# Substitutions in a minibinder against a TerB family protein

The target was a TerB family tellurite resistance protein from a Vulcanimicrobiota bacterium, possibly a single domain of it.

Target sequence: MNGLVQALFQMVWSDNIVSPEEVSALTVVLRKMGYSLPEVICLLDENLSEPPEEAPPLMLDHLFETREEQKQALEALMTICFSTGSIGPEQIGYIEGLVVRMGLTAEELEQLRQNAMKAGQSC

The starting design was a minibinder of 74 residues: PTKEELIERWKEFFASKGYESLIIEDENVIRVEIDGNIAELDKNGNIEIYGEGEDEEIRFDMRAFLILLRQYLQ

Computed backbone of the complex, before any changes:
């Protein structure tokens, strides 16, 4: 399991209740990453029975070679954030930290935000 | 979150998709019944899904719900 998948589950657990909207958005994101439905079920089984241990900050530039790949990974994380009607301060802070680390322009961030909102809403 | 809060939240979710859910708990299992699909969570954390229903989407949602309920098993 790569570090992005681990971060997705940490994002889902960051709020008080793992919501159906977050599980649905997580499923969409994992399917887009290439996981089959049985593989998604296995990942849910492994990662939703208890909250994860705290992990080091996600290093997108270590996981992915291109800026475009790093932006796609960030978009996946943002999709989880927009899947609920309520975004917690820990989720916001986590995303903002990644934005700063990547040095995203305001235009890039707005495009990712629009893409993630559309993806989260279609769940 | 409490077990009851999780159950209520997911029942609302099922209702929002047009499903009528029945949740039954006894000393051995928690059972969810939706449109002929039956999902059970036992005390060991094992999940079994069966019944005459064949709706893959509904069965996936039922499984995700029971996986979350595992955190309240004693």
């Amino acid at each position: 399991m790569n570090g992005l998948v681990q971060a997705l589950f940490q994002m889902v657990w960051s709020d008080n209740i793992v919501s159906p909207e977050e599980v649905s958005a997580l499923t969409v994101v994992l399917r887009k990453m290439g996981y089959s439905l049985p593989e998604v079920i296995c990942l849910l089984d492994e990662n939703l029975s208890e909250p994860p241990e705290e992990a080091p900050p996600l290093m997108l530039d270590h996981l992915f070679e291109t800026r475009e790949e790093q932006k796609q990974a960030l978009e996946a994380l943002m999709t989880i954030c927009f899947s609920t009607g309520s975004i917690g301060p820990e989720q916001i802070g986590y995303i903002e930290g990644l934005v700063v680390r990547m040095g995203l322009t305001a235009e890039e961030l707005e495009q990712l935000r629009q893409n993630a909102m559309k993806a989260g809403q279609s769940c | 979150p409490t077990k009851e809060e999780l159950i209520e939240r997911w029942k609302e979710f099922f209702a929002s998709k047009g499903y009528e859910s029945l949740i039954i708990e006894d000393e051995n299992v928690i059972r969810v019944e939706i449109d002929g699909n039956i999902a059970e969570l036992d005390k060991n954390g094992n999940i079994e899904i069966y019944g005459e229903g064949e709706d893959e989407e509904i069965r996936f949602d039922m499984r995700a719900f029971l996986i979350l309920l595992r955190q309240y098993l004693q």

The site comprised target helices and adjoining loops, with nonpolar residues such as Val18, Pro20, Leu44 and Leu48 alongside the acidic Glu21 and Asp45. All structures, and all judgments of whether binding rose, fell or held, came from computation rather than experiment. Each trial altered the binder and was compared with the best design up to that point, called the parent sequence.

1. Arginine 9, in the binder's first helix, was changed to asparagine. It had rested on target Pro20 and formed a salt bridge with Glu21. The variant ranked worse and could not be placed reliably on the target. Short, neutral asparagine probably could not replace the charge pair.

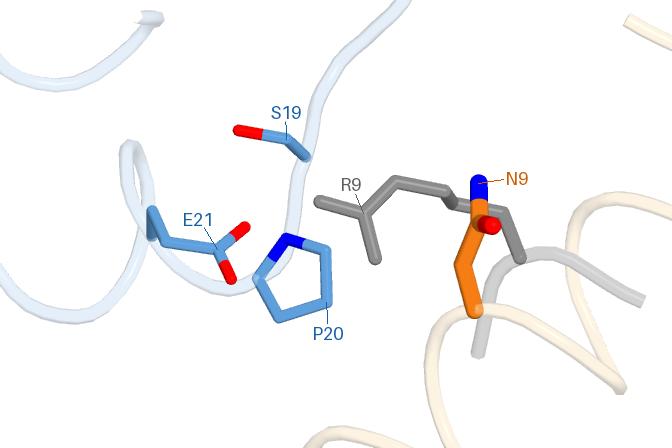
Arginine 9 to asparagine near target Ser19, Pro20 and Glu21, with the old side chain gray, the new one orange and target residues blue. Each close-up shows one of several predicted models, with close polar atoms joined by dashes; the description keeps to bonds found in a majority of the models.

2. Tryptophan 10 became phenylalanine, asparagine 37 aspartate, and alanine 64 isoleucine. Trp10 had lain against target Pro20 and Val23, Ala64 in the second helix had grazed target Val23 and Leu44, and Asn37 on the third strand had no lasting contact. The combination was predicted to be very damaging. No dependable complex emerged, and no single substitution could be blamed.

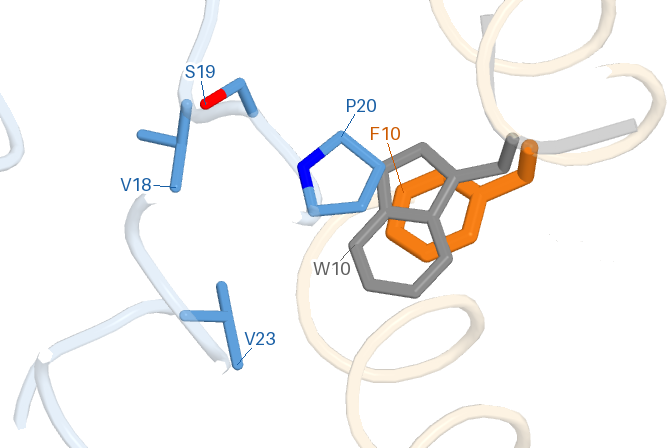
Tryptophan 10 to phenylalanine, overlaid on the earlier pose, near target Val18, Pro20 and Val23.

3. Arginine 9, the partner of target Glu21, was changed to histidine. This was a much poorer predicted binder, with an uncertain placement. Like asparagine, histidine probably lacked the necessary reach and steady positive charge.

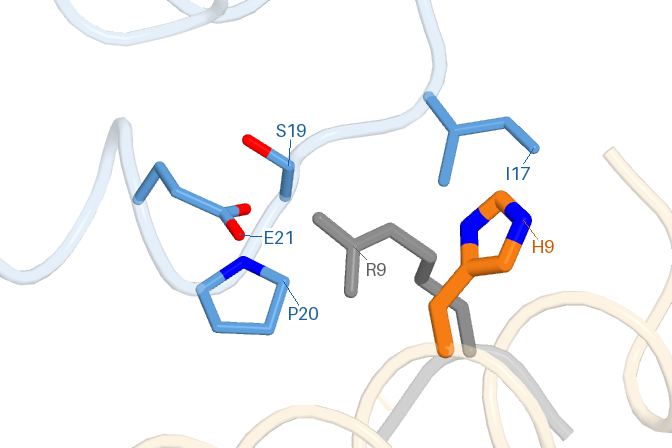
Arginine 9 to histidine near target Ile17, Pro20 and Glu21.

4. In the second helix, phenylalanine 60 became asparagine, leucine 68 tryptophan, and arginine 70 tyrosine. Phe60 had covered target Thr27, Leu37, Val40, Ile41 and Leu44, and Leu68 had met target Val18 and Leu48. Arg70 had paired with target Asp45 and hydrogen-bonded to Ser49. The variant ranked far worse, with no credible docking. Lost nonpolar surface, crowding and lost charge were all possible causes.

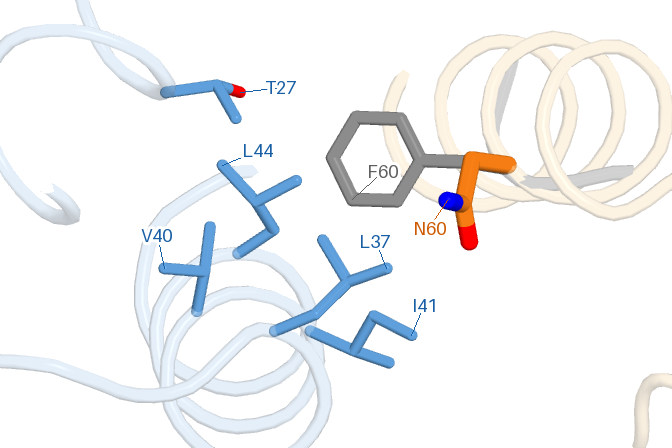
Phenylalanine 60 to asparagine, overlaid on the earlier pose, near target Thr27, Leu37, Ile41 and Leu44.

5. Leucine 68, which touched target Val18 and Leu48, was changed to isoleucine. The substitution was predicted to be harmful and left the binding mode unresolved. These residues are equal in size, so branching nearer the backbone may have spoiled the fit.

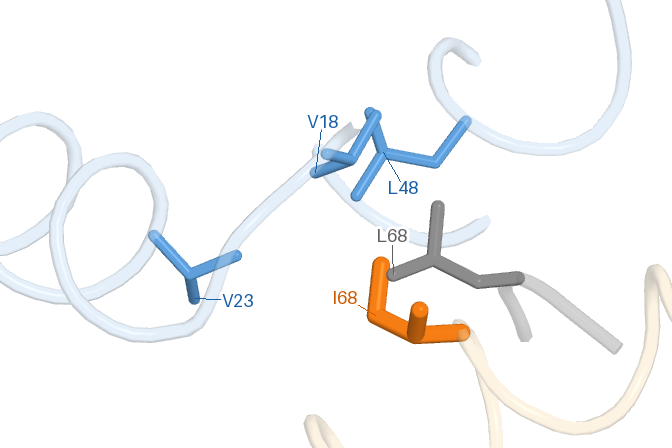
Leucine 68 to isoleucine near target Val18, Val23 and Leu48.

6. Tryptophan 10, lying on target Pro20 and Val23, was changed to phenylalanine alone. The variant ranked worse and had no trustworthy pose. Aromatic character was apparently insufficient without the larger indole ring.

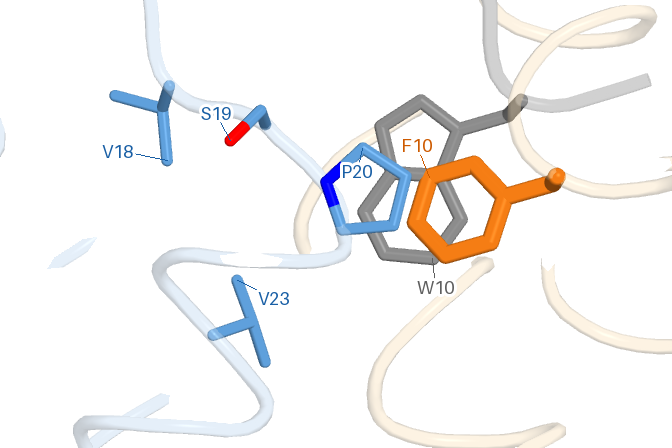
Tryptophan 10 to phenylalanine near target Val18, Pro20 and Val23.

7. Glutamate 56, in the second helix and without a consistent target contact, was changed to glycine. This was predicted to be harmless but was not adopted. Glycine made no steady contact either, suggesting that the position contributed little.

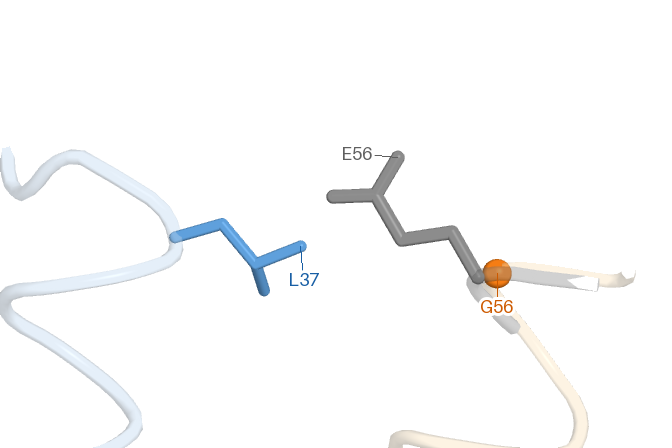
Glutamate 56 to glycine near target Leu37.

8. Phenylalanine 13, in the first helix against target Pro20, was changed to methionine. The result was a poorer predicted binder whose position was uncertain. Proline stacks well on aromatic rings, and a flexible chain was probably an inferior partner.

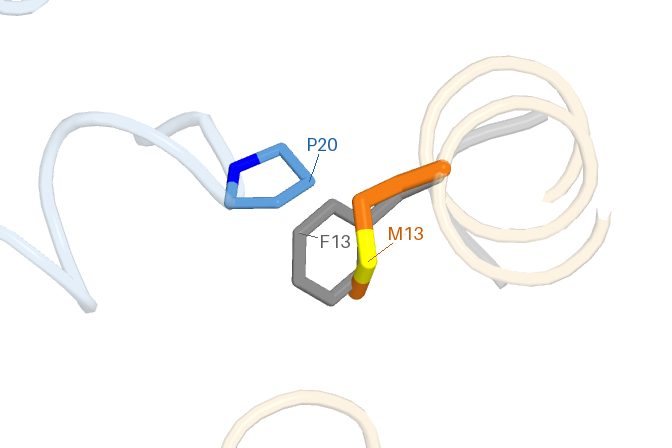
Phenylalanine 13 to methionine near target Pro20.

9. Proline 1 became valine, aspartate 61 histidine, and methionine 62 leucine. The terminal Pro1 had touched target Asn16 and Ile17, while the other two, in the second helix, had no stable contacts. The variant ranked far better and became the parent sequence. His61 lay against target Pro20 and hydrogen-bonded to its backbone and to Ser24. Val1 touched target Ile17, and Leu62 remained uninvolved. Binder Arg9 also reached target Ile17, and Ala64 settled on target Val23. The histidine's bonds offered a plausible explanation, although no trial isolated it.

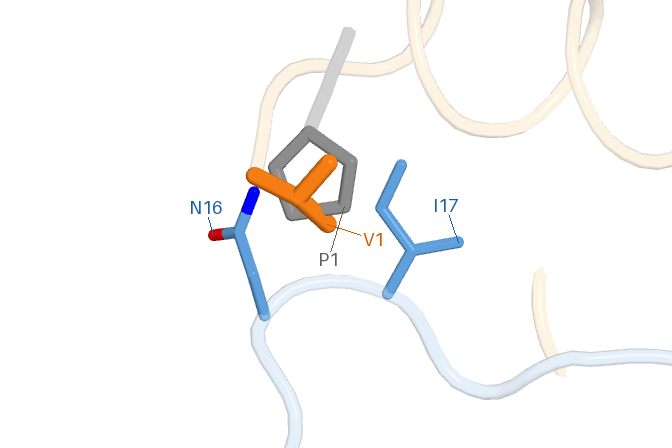
Proline 1 to valine near target Asn16 and Ile17.

10. Phenylalanine 60, now against target Thr27, Leu37, Ile41 and Leu44, was changed to leucine. The substitution was predicted to be tolerated, and the parent sequence was retained. Leucine kept only Thr27, but binder His61 gained target Val23, and target Ser49 packed against binder Ile67 rather than Arg70. These adjustments may have compensated for the missing ring.

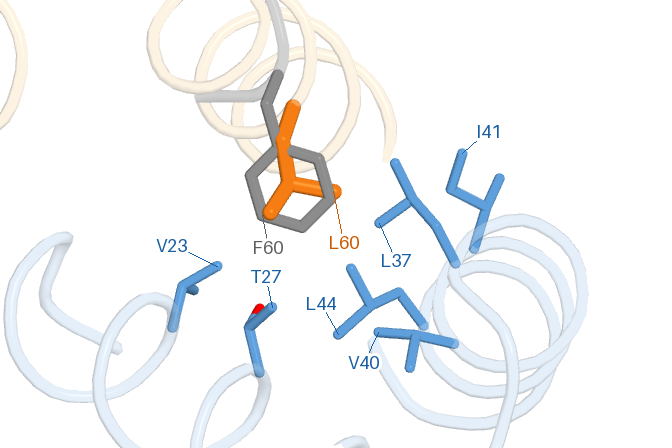
Phenylalanine 60 to leucine near target Thr27, Leu37, Ile41 and Leu44.

11. Arginine 9 became lysine, phenylalanine 60 isoleucine, and arginine 63 glutamine. Arg9 had touched target Ile17, Pro20 and Glu21, Phe60 had covered the patch around target Leu37, and Arg63 had brushed target Ile41. The variant ranked worse. Lys9 kept the packing but lost the salt bridge, Ile60 reached only target Leu37, and Gln63 leaned on target Ile41. The missing charge pair was a likely contributor, consistent with the earlier trials at position 9.

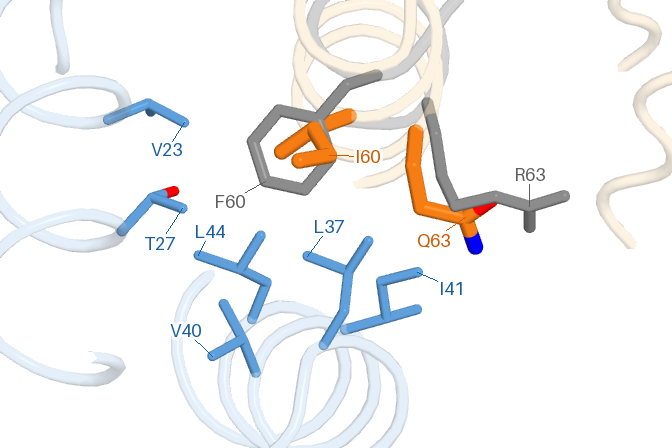
Phenylalanine 60 to isoleucine and arginine 63 to glutamine near target Thr27, Leu37 and Ile41.

12. Valine 1 and isoleucine 67 each became histidine, and leucine 68 became tyrosine. Val1 had touched target Ile17, Ile67 had met target Leu44, Asp45 and Leu48, and Leu68 had met target Trp13, Val18 and Leu48. Together they were predicted to be severely harmful, and no reliable arrangement was found. Polar rings may have fitted poorly among these mostly nonpolar neighbors.

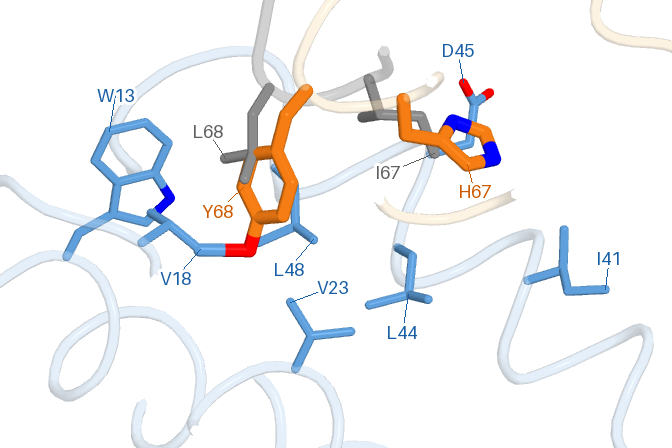
Leucine 68 to tyrosine and isoleucine 67 to histidine near target Trp13, Val18, Leu44 and Leu48.

13. Isoleucine 67, against target Leu44, Asp45 and Leu48, was changed to valine. The variant ranked about level with the parent sequence and was set aside. Valine lost target Leu44 but added Ser49, so a smaller branched side chain seemed sufficient.

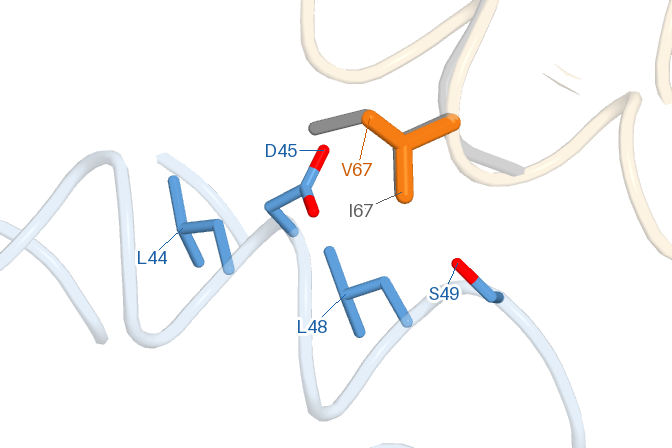
Isoleucine 67 to valine near target Leu44, Asp45, Leu48 and Ser49.

14. Phenylalanine 13, resting on target Pro20, was changed to tryptophan. This was predicted to be advantageous and gave the new parent sequence. Binder Trp13 kept the proline contact, and His61 gained target Val23. A broader aromatic face probably covered the proline better, in keeping with the loss seen with methionine.

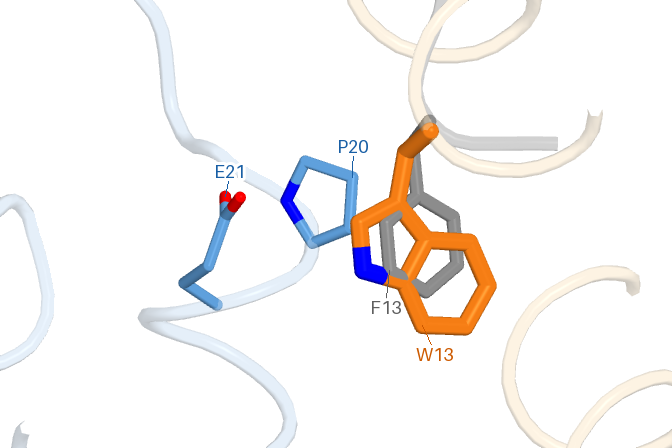
Phenylalanine 13 to tryptophan near target Pro20 and Glu21.

15. Leucine 6 became methionine, leucine 68 isoleucine, and arginine 70 phenylalanine. Leu6, in the first helix, had skimmed target Ile17 and Val18. Leu68 had met target Trp13, Val18 and Leu48, and Arg70 had bonded to target Asp45 and Ser49. The variant was a far poorer predicted binder. Met6 and Phe70 made no persistent contact, and Ile68 kept only target Val18. Binder Arg63 took over the pairing with target Asp45, which apparently could not offset the losses.

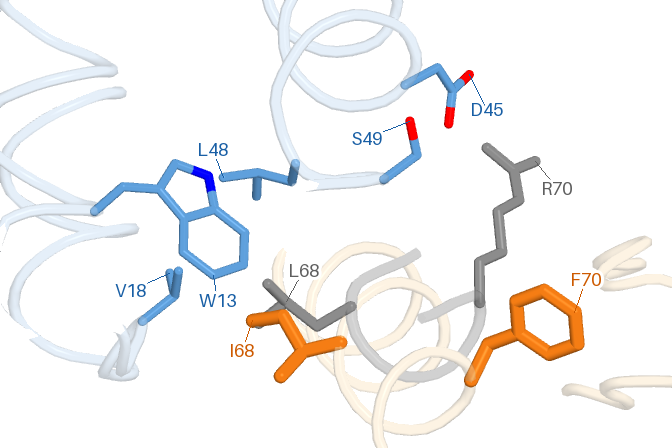
Leucine 68 to isoleucine and arginine 70 to phenylalanine near target Trp13, Val18, Asp45 and Ser49.

16. Tryptophan 10 was changed to glutamine. In this parent sequence it had hydrogen-bonded to the backbone of target Val18 and lain across Ser19, Pro20 and Val23. The substitution was predicted to be highly damaging. Glutamine retained only target Pro20, while binder Arg9 lost its packing and His61 its backbone bond, despite new contacts elsewhere. The indole probably helped seat its neighbors too.

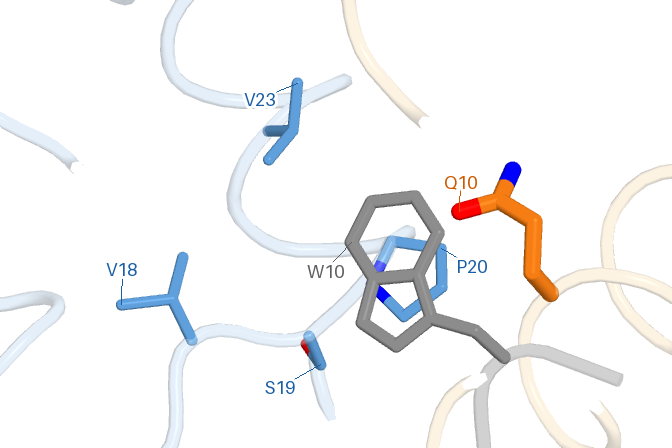
Tryptophan 10 to glutamine near target Val18, Ser19, Pro20 and Val23.

17. Leucine 68 became alanine, and arginine 70 and glutamine 71 each became leucine. Leu68 had met target Trp13, Val18 and Leu48, Arg70 had held target Asp45 and Ser49, and Gln71 had touched target Trp13. The variant ranked much worse. Leu71 preserved its contact, but Ala68 reached only target Val18 and Leu70 disengaged. Reduced packing and lost polar bonds probably outweighed a new salt bridge from binder Arg63 to target Asp45.

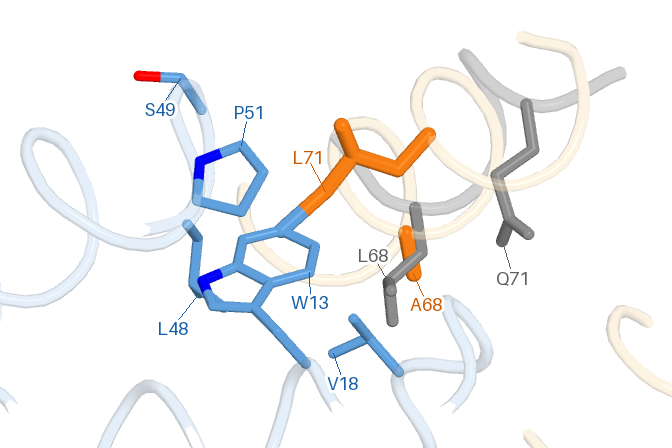
Glutamine 71 to leucine and leucine 68 to alanine near target Trp13, Val18 and Leu48, with the old binder overlaid on the new pose.

18. Tryptophan 10 became leucine, leucine 68 valine, and arginine 70 serine. The original residues had engaged target Val18 through Pro20 and Val23, the patch around target Leu48, and target Asp45 and Ser49, respectively. The set was predicted to be very harmful, and docking was inconclusive. All three side chains shrank, probably weakening both helices' hold.

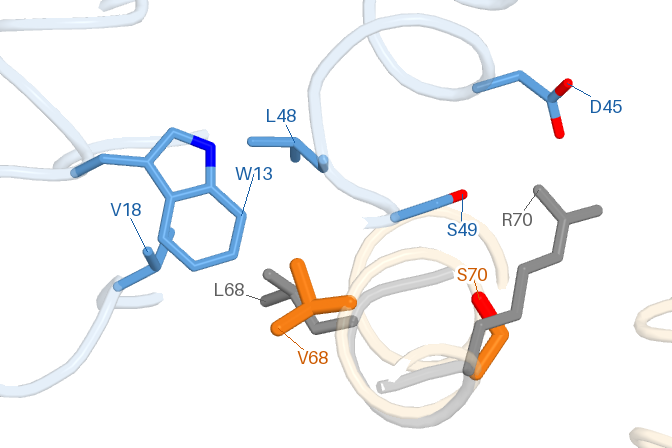
Leucine 68 to valine and arginine 70 to serine, overlaid on the earlier pose, near target Val18, Asp45, Leu48 and Ser49.

19. Alanine 64, against target Val23, was changed to glutamine. The variant ranked worse. Glutamine additionally reached target Leu44, but binder Phe60 lost target Leu37 and Ile41, and His61 lost target Val23. The longer polar side chain may have wedged the surfaces apart.

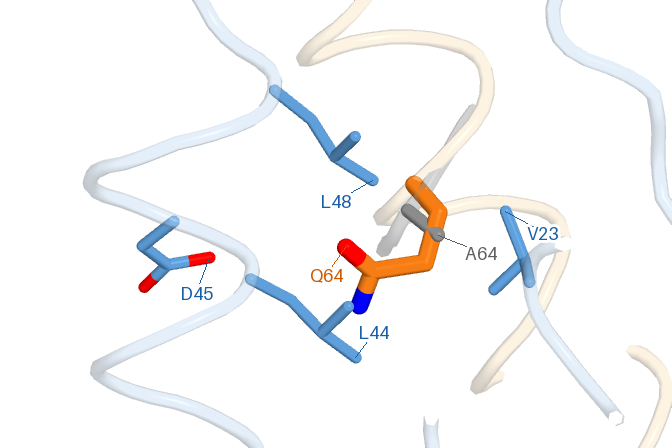
Alanine 64 to glutamine near target Val23 and Leu44.

The best design carried Val1, His61 and Leu62 from trial 9 and Trp13 from trial 14. It ranked far better than the starting design, and its interface was predicted with confidence.

Final sequence: VTKEELIERWKEWFASKGYESLIIEDENVIRVEIDGNIAELDKNGNIEIYGEGEDEEIRFHLRAFLILLRQYLQ

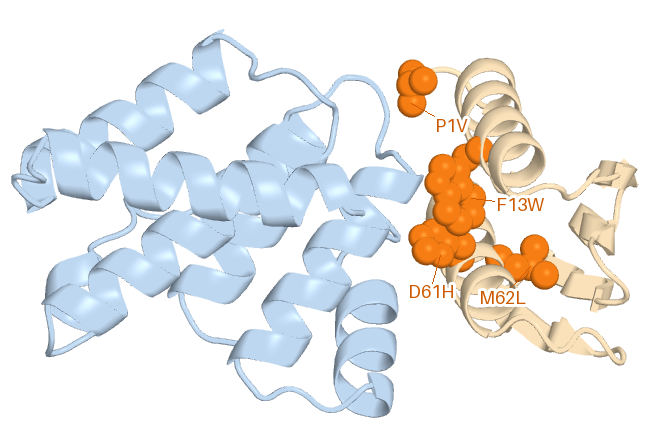
The final complex, with the target pale blue, the binder pale orange and side chains differing from the start as orange spheres.

The predictions favored large aromatic side chains around target Pro20, with tryptophan at binder positions 10 and 13. They favored arginine at position 9, opposite target Glu21. Histidine at 61, bonding to target Ser24 and the Pro20 backbone, and arginine at 70, facing target Asp45 and Ser49, also appeared valuable, although neither was varied alone.

Along the second helix, the predictions favored leucine at 68 against target Trp13, Val18 and Leu48, and a small alanine at 64 against target Val23. Position 60 accepted phenylalanine or leucine, and position 67 isoleucine or valine. The substitutions to avoid were those that shortened or neutralized Arg9, shrank Trp10, removed the ring at 13, reshaped Leu68 or put a long polar side chain at 64.